Client: The target is a cytoplasmic protein from Bacillaceae. What does its binding site look like?

Consultant: It spans a helix and neighbouring strands, with hydrophobic side chains flanked by acidic ones. Every structure and effect on binding here is computed, judged from a predicted interface rather than measured.

Client: Here is the target: MRFPKDEDGQTLELLYKNGVDFNKKHQLDFFIVLENEKDAFELGRELEERNFMFTIEEDPETKEWVCCVTKEMYLDYDEIVSFQKELNKLSKPFNGYCDGWGTLVE

And the starting binder, a nanobody numbered sequentially along its chain: QLQLVESGGGLVQAGGSMRLSCAASGTKRITYAGWHRQAPGKQRELVARIFNDVADYDDSVKGRFTISRDNTKNTVYLQMNSLKVEDTAVYYCAADKSQQAFTSSSRWAYWGQGTQVTVSS

Co-folded model of the target and the binder:
């Protein structure tokens, strides 16, 4: 299986080499960074209206506010890139940006 | 609940080898870790990462650097061979809190204080 050479593709290759099953959906976490609590919770209201599953926490080390959006999806490059673009669009009015993704694996 | 301490840095001539260690203490075992470096005037960059026993490398170090870990010591290593002057940097060990694969350094929850590696010509 070949992966693009960017960070998303390299991360997918790492998961593949670790034996993760790409034929099943996984719970993927997408991270949105925001400057302050107000922006984070305003984004949260937009996400709630759209029935996204998410949490909002202040990172204890960086003091940045992080919104973690969880979505069950395939480990597919195009789907992951497309969802990051969607989250970036939703986040921009609140000075937020999507800062990557990850998944829990066995 | 994870504290990281790097060691093993120093001065080495170009073409030489060096091994960095990242010892972890606390309540968690390291399963996802990475070595990053920051050269003077440059941004911090991921050099190598390991998830369980599978490693991934930046192209600039592939074939020269090897990341590994020892579960019995809860320690991550970076073996650096064929060192170049361009490898001169402060090297940082980082570990992921959630033990997920990430595309961004902002998801590295635990960081060491760094160890200087200087490669002289």
């Amino acid at each position: 299986m070949r992966f693009p050479k960017d960070e998303d593709g390299q991360t997918l290759e790492l998961l593949y080499k670790n034996g993760v099953d790409f034929n099943k959906k996984h719970q993927l976490d997408f991270f949105i960074v925001l400057e302050n609590e107000k922006d984070a919770f305003e984004l949260g209201r937009e996400l709630e209206e759209r029935n996204f599953m998410f949490t909002i926490e202040e990172d204890p080390e960086t003091k940045e506010w992080v919104c973690c959006v969880t979505k069950e999806m395939y480990l597919d490059y195009d789907e992951i890139v497309s969802f990051q673009k969607e989250l970036n669009k939703l986040s921009k009015p609140f000075n937020g940006y999507c800062d990557g993704w990850g998944t829990l694996v066995e | 609940q994870l504290q990281l301490v790097e060691s093993g840095g120093g001065l080495v001539q170009a073409g030489g080898s060096m091994r960095l260690s990242c010892a972890a203490s606390g309540t968690k075992r390291i399963t996802y870790a990475g070595w990053h470096r920051q050269a003077p005037g440059k941004q911090r960059e991921l050099v190598a990462r390991i998830f369980n026993d599978v490693a991934d490398y930046d192209d600039s170090v592939k074939g020269r650097f090897t990341i590994s870990r020892d579960n019995t010591k809860n320690t991550v290593y970076l073996q650096m061979n064929s060192l170049k002057v361009e490898d001169t940097a402060v090297y940082y060990c980082a570990a992921d809190k959630s033990q997920q694969a990430f595309t961004s350094s902002s998801r590295w929850a635990y960081w060491g204080q760094g160890t200087q590696v200087t490669v002289s010509s």

If the binder acquires Phe51 to Pro and Ala101 to Ser, which way does binding move?

Consultant: Sharply downward, the predictions say. Phe51 in CDR2 rests against target Leu14, Asn18 and Val105, and Ala101 in CDR3 against target Leu15. This candidate has no reliable pose, so lost hydrophobic packing is only a possible cause. The start remains the incumbent, our best so far.

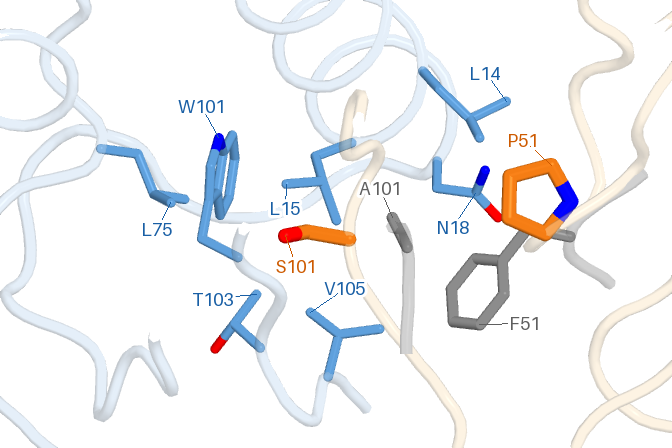
Phe51 to Pro and Ala101 to Ser, overlaid on the earlier pose, with old side chains gray, new ones orange and target residues, including Leu14 and Leu15, blue. Only one of the repeated predictions is pictured each time, with dashes for its possible hydrogen bonds; a bond that most other predictions lack is treated as absent in the text.

Client: Do Asp56 to Leu and Gln99 to Val strengthen or weaken the complex?

Consultant: They are predicted to strengthen it greatly, and both carry forward. In CDR2, Leu56 settles against target Gln10 and Leu14, which aspartate only grazes. In CDR3, Gln99 has no stable partner, whereas Val99 meets target Leu15 and Val105 and pairs backbones with target Thr103. Nonpolar side chains seem to suit this patch, though the pose also shifts and the replacements share the credit.

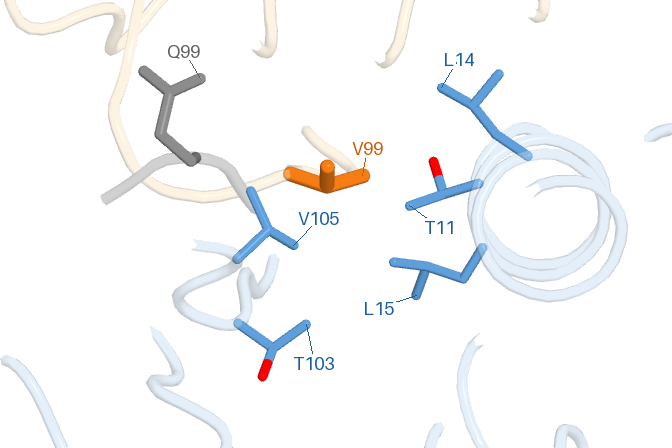
Gln99 to Val near target Leu15, Thr103 and Val105, with the old binder overlaid on the new pose.

Client: Following Ser104 to His and Arg107 to Asn, how does the binder compare with the incumbent?

Consultant: Its predicted binding is far worse. Both original CDR3 side chains engage target Asp99, serine by a hydrogen bond and arginine by a salt bridge, and the arginine also bridges to target Asp59. The replacements give up those side-chain bonds, probably leaving the acids poorly partnered.

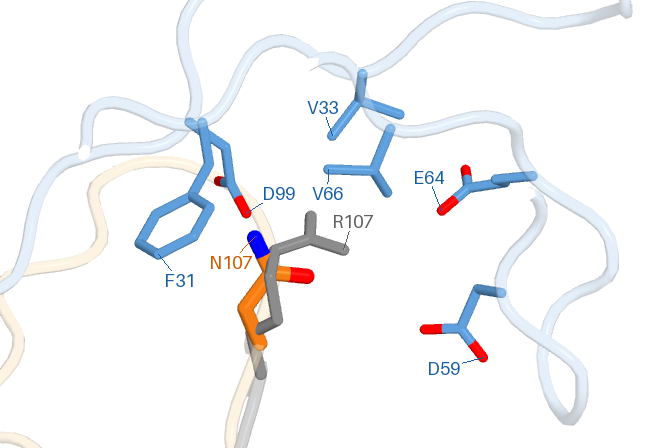
Arg107 to Asn beside target Phe31, Asp59 and Asp99.

Client: Suppose the incumbent takes Arg29 to Ser and Phe102 to Ser. Where does binding go?

Consultant: Upward, by prediction, making this the incumbent. Phe102 lies against target Phe31 and Asp99, while Ser102 hydrogen-bonds to that aspartate's backbone and side chain, bonds that binder Thr103 gives up. A hydroxyl may fit this polar spot better. Position 29 in CDR1 goes from no lasting contact to brushing target Glu106, and may also contribute.

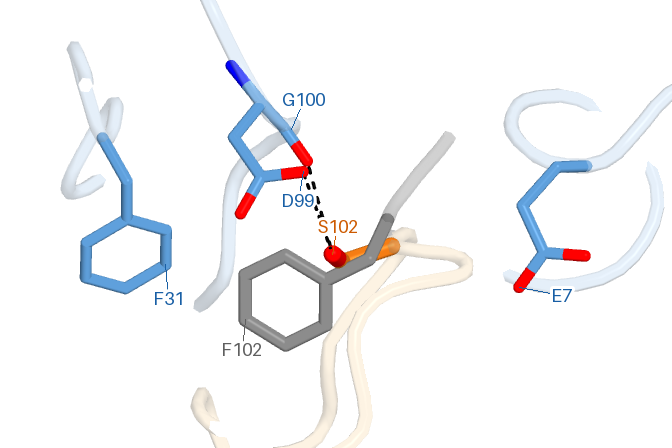
Phe102 to Ser beside target Phe31 and Asp99.

Client: Is the complex stronger or weaker with Lys28 to Asn and Lys97 to Arg?

Consultant: Neither, as modelled, so the incumbent stays. CDR1 loses the salt bridge from Lys28 to target Glu106, while Arg97 in CDR3 forms one and keeps the backbone bond to target Val105. The changes may cancel.

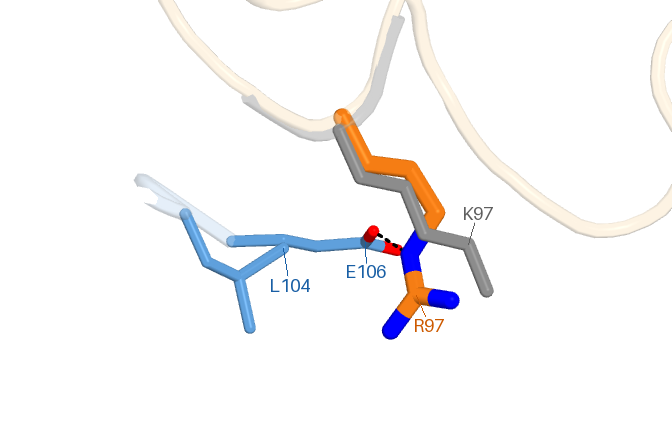
Lys97 to Arg beside target Leu104 and Glu106.

Client: How does a candidate with Lys97 to Tyr and Gln100 to Ser compare?

Consultant: It is expected to bind worse than the incumbent. Lys97 pairs backbones with target Val105, and Gln100 has a backbone hydrogen bond to target Thr11. Both replacements merely skim the surface, which suggests a loosened CDR3.

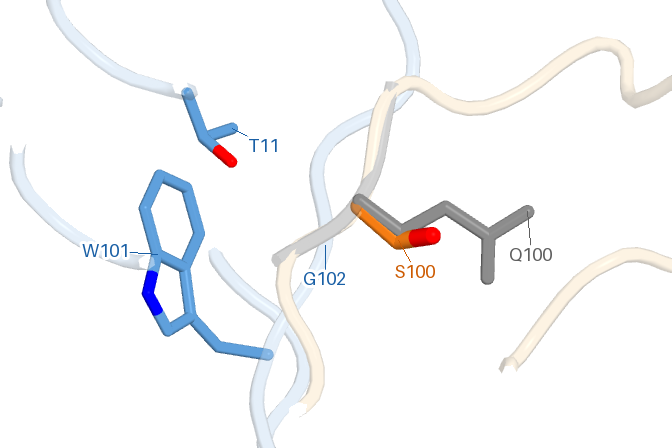
Gln100 to Ser beside target Thr11, Trp101 and Gly102.

Client: Which direction would binding take with Asn52 to Val and Ser102 to Pro?

Consultant: Steeply downward, in the prediction. Asn52 in CDR2 hydrogen-bonds to target Asn18, and Ser102 to target Asp99. Neither new side chain can make such bonds, and the pose shifts. Proline may also constrain the loop awkwardly.

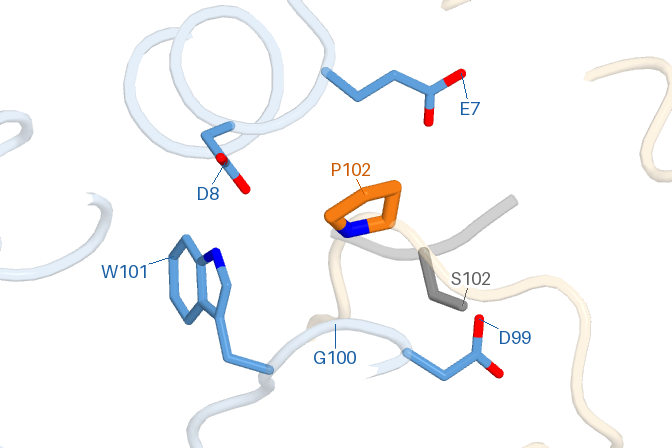
Ser102 to Pro beside target Asp99 and Trp101.

Client: Do Phe51 to Tyr and Ala101 to Arg tighten or loosen the complex?

Consultant: They loosen the modelled complex considerably. Tyr51 keeps phenylalanine's contacts. In the incumbent, Ala101 nestles among target Glu7, Thr11 and Trp101, pairing backbones with the tryptophan. Arg101 gains a salt bridge to target Asp8 but loses that pairing and much of the packing. It may be too bulky, though tyrosine could share the blame.

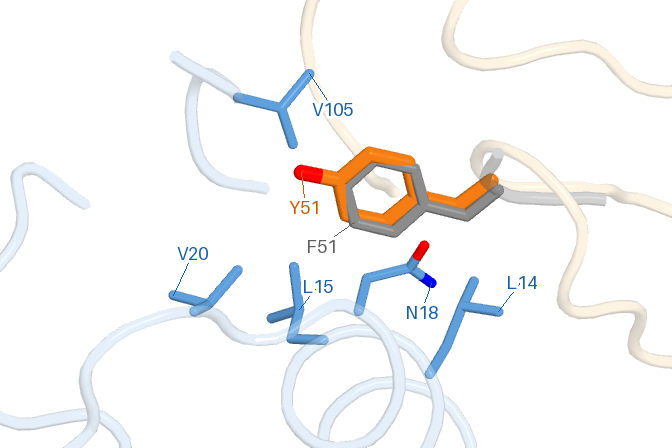
Phe51 to Tyr beside target Leu14, Leu15, Asn18 and Val105.

Client: After Arg49 to Thr and Val99 to Phe, how does the binder stand against the incumbent?

Consultant: It is predicted to bind far worse. Arg49 in CDR2 holds target Glu7 by a salt bridge and target Thr11 by a hydrogen bond, while Val99 fits against target Leu15 and Val105. No trustworthy pose emerges, so lost charge pairing and crowding remain guesses.

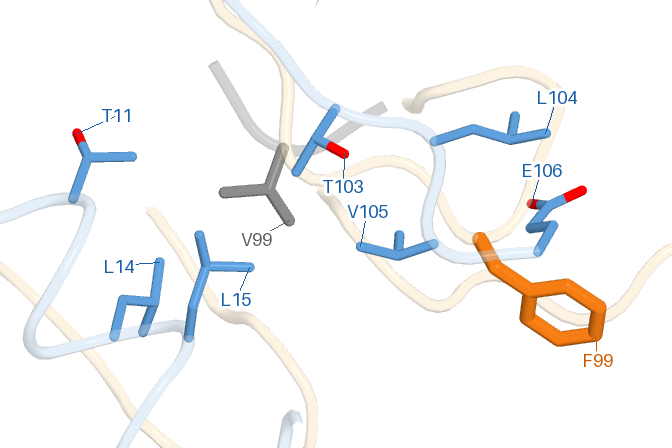
Val99 to Phe, overlaid on the earlier pose, near target Leu15 and Val105.

Client: If the incumbent acquires Asp96 to Met and Ser104 to Arg, where does binding head?

Consultant: A long way down, as computed. Met96 loses aspartate's faint touch on target Glu106. Arg104 forms a salt bridge with target Asp99, which serine now only brushes. Elsewhere, however, binder Arg49 loses its bond to target Thr11, and binder Lys97 its pairing with target Val105. Those losses may outweigh the gains.

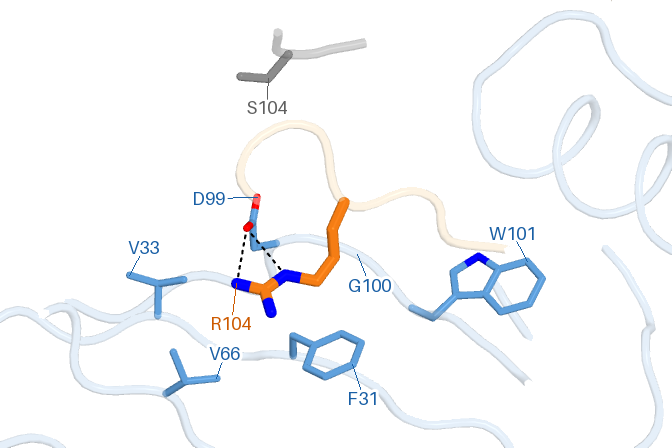
Ser104 to Arg near target Phe31 and Asp99, with the old binder overlaid on the new pose.

Client: Do Thr103 to Asn and Arg107 to His strengthen or weaken the complex?

Consultant: They strengthen it in the predictions, and both join the incumbent. His107 stays against target Phe31, trading arginine's salt bridges with target Glu64 and Asp99 for packing and a hydrogen bond at that aspartate. A compact polar ring may suit this aromatic and acidic patch. Binder Asn103 just reaches target Glu7, where threonine has no regular contact, and binder Ser104 regains its bond to target Asp99.

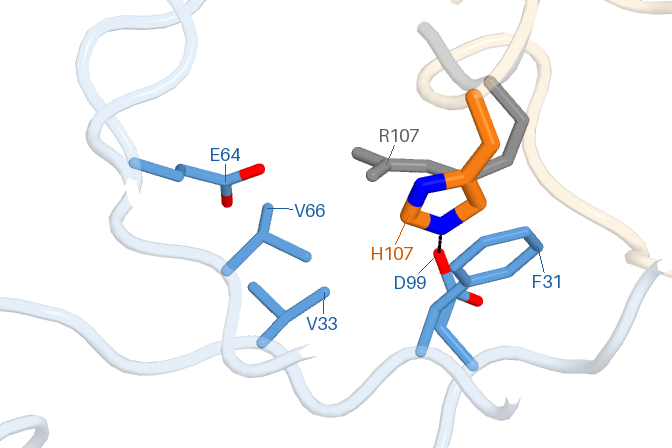
Arg107 to His beside target Phe31, Glu64 and Asp99.

Client: Following Val99 to Ile and Ala101 to Leu, how does the binder compare?

Consultant: Its computed binding is worse. The pose shifts, and Leu101 takes over Val99's role, contacting target Leu15 and Val105 and pairing with target Thr103. Ile99 moves to target Leu104, and alanine's pairing with target Trp101 disappears. The extra bulk seems to slide CDR3 along the strand.

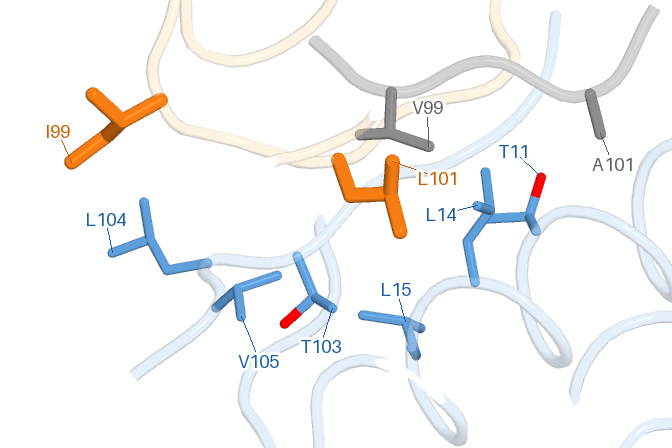
Val99 to Ile and Ala101 to Leu near target Leu15, Thr103 and Leu104, with the old binder overlaid on the new pose.

Client: Imagine Leu56 to Arg and Asn103 to Gln. Which way does binding move?

Consultant: The expected direction is downward. Arg56 exchanges leucine's packing against target Gln10 and Leu14 for a salt bridge with target Glu13, but sits near the like charge of target Lys17. That is plausibly a poor trade. Gln103, like asparagine, hardly reaches target Glu7.

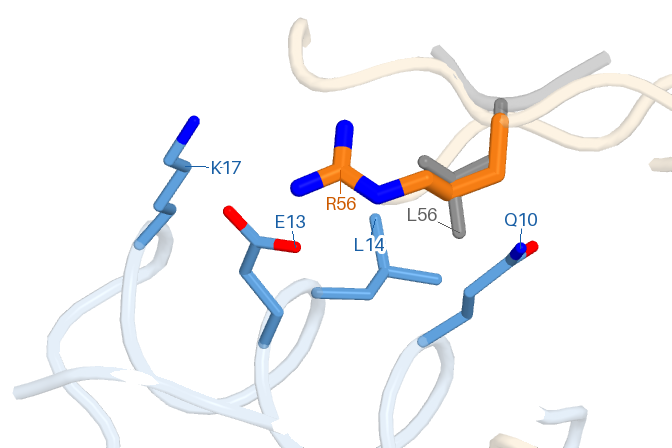
Leu56 to Arg beside target Gln10, Glu13, Leu14 and Lys17.

Client: Is the complex firmer or weaker with Phe51 to Leu and Asn103 to Thr?

Consultant: It is predicted to be about the same, so the incumbent holds. Leu51 loses target Leu15 but retains target Leu14, Asn18 and Val105, suggesting that an aromatic ring is optional. Either residue at binder position 103 only grazes target Glu7.

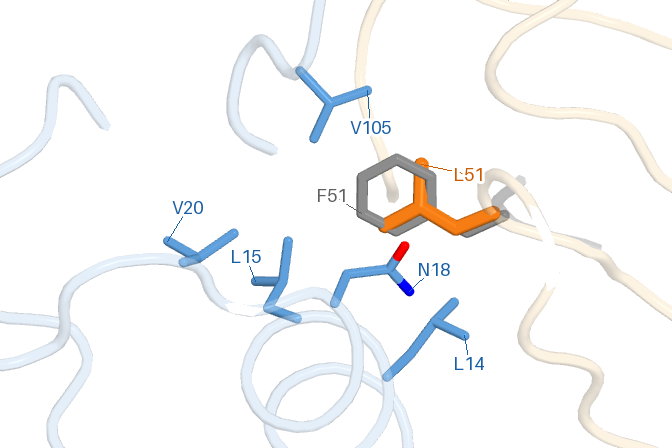
Phe51 to Leu beside target Leu14, Leu15, Asn18 and Val105.

Client: With Thr31 to Gln and Ala101 to Gly, how does the candidate compare?

Consultant: Its modelled binding is much worse. Gln31 in CDR1 loses threonine's contact with target Glu106. Gly101 preserves the backbone pairing but lacks the methyl group that sits among target Glu7, Thr11 and Trp101. Either loss could matter, as could glycine's flexibility.

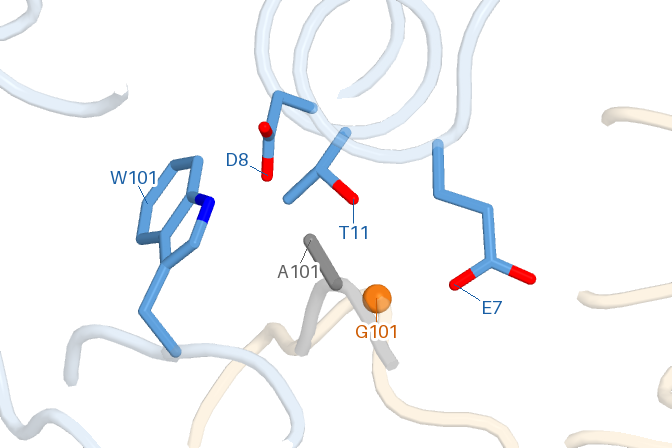
Ala101 to Gly beside target Glu7, Thr11 and Trp101.

Client: If the incumbent takes Phe51 to Tyr and Ala101 to Thr, where does binding go?

Consultant: Far downward, by prediction. Tyr51 loses contact with target Leu15. Thr101 keeps alanine's contacts and adds a hydrogen bond to the backbone of target Trp101, yet binder Lys97 loses its pairing with target Val105, and binder Val99 its packing there. Threonine may displace the loop, or tyrosine's hydroxyl may fit poorly; the contacts cannot settle which.

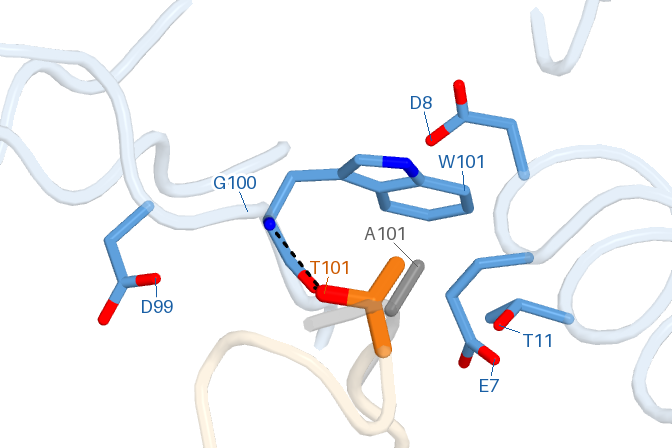
Ala101 to Thr beside target Glu7, Thr11 and Trp101.

Client: Which candidate ranks best overall?

Consultant: The one carrying Arg29 to Ser, Asp56 to Leu, Gln99 to Val, Phe102 to Ser, Thr103 to Asn and Arg107 to His. It is predicted to bind far better than the start, with a confidently modelled interface.

Its sequence is: QLQLVESGGGLVQAGGSMRLSCAASGTKSITYAGWHRQAPGKQRELVARIFNDVALYDDSVKGRFTISRDNTKNTVYLQMNSLKVEDTAVYYCAADKSVQASNSSSHWAYWGQGTQVTVSS

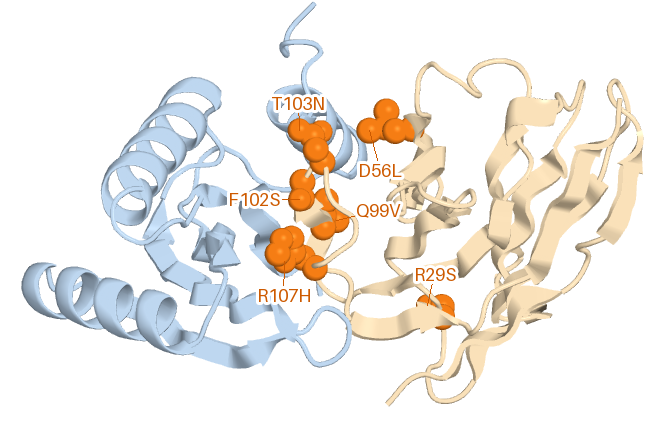
The whole final complex, with the target pale blue, the binder pale orange and side chains that differ from the start as orange spheres.

Client: So what does this target want from a binder?

Consultant: The predictions favor a CDR3 whose positions 97, 99 and 101 pair backbones with target Val105, Thr103 and Trp101. Valine suits binder position 99 and alanine position 101. Every candidate replacing either fares worse, though always alongside another replacement.

In CDR2, they favor hydrophobic cover for the helix around target Leu14, with phenylalanine or leucine at binder position 51 and leucine at 56. Binder Arg49 and Asn52 supply polar anchors to target Glu7, Thr11 and Asn18. Around target Asp99, they favor compact hydrogen-bonding side chains, as in binder Ser102, Ser104 and His107.

They disfavor candidates with proline in the contact loops, tyrosine at binder position 51, extra bulk along the paired strand, or a new salt bridge gained at the cost of packing and backbone bonds.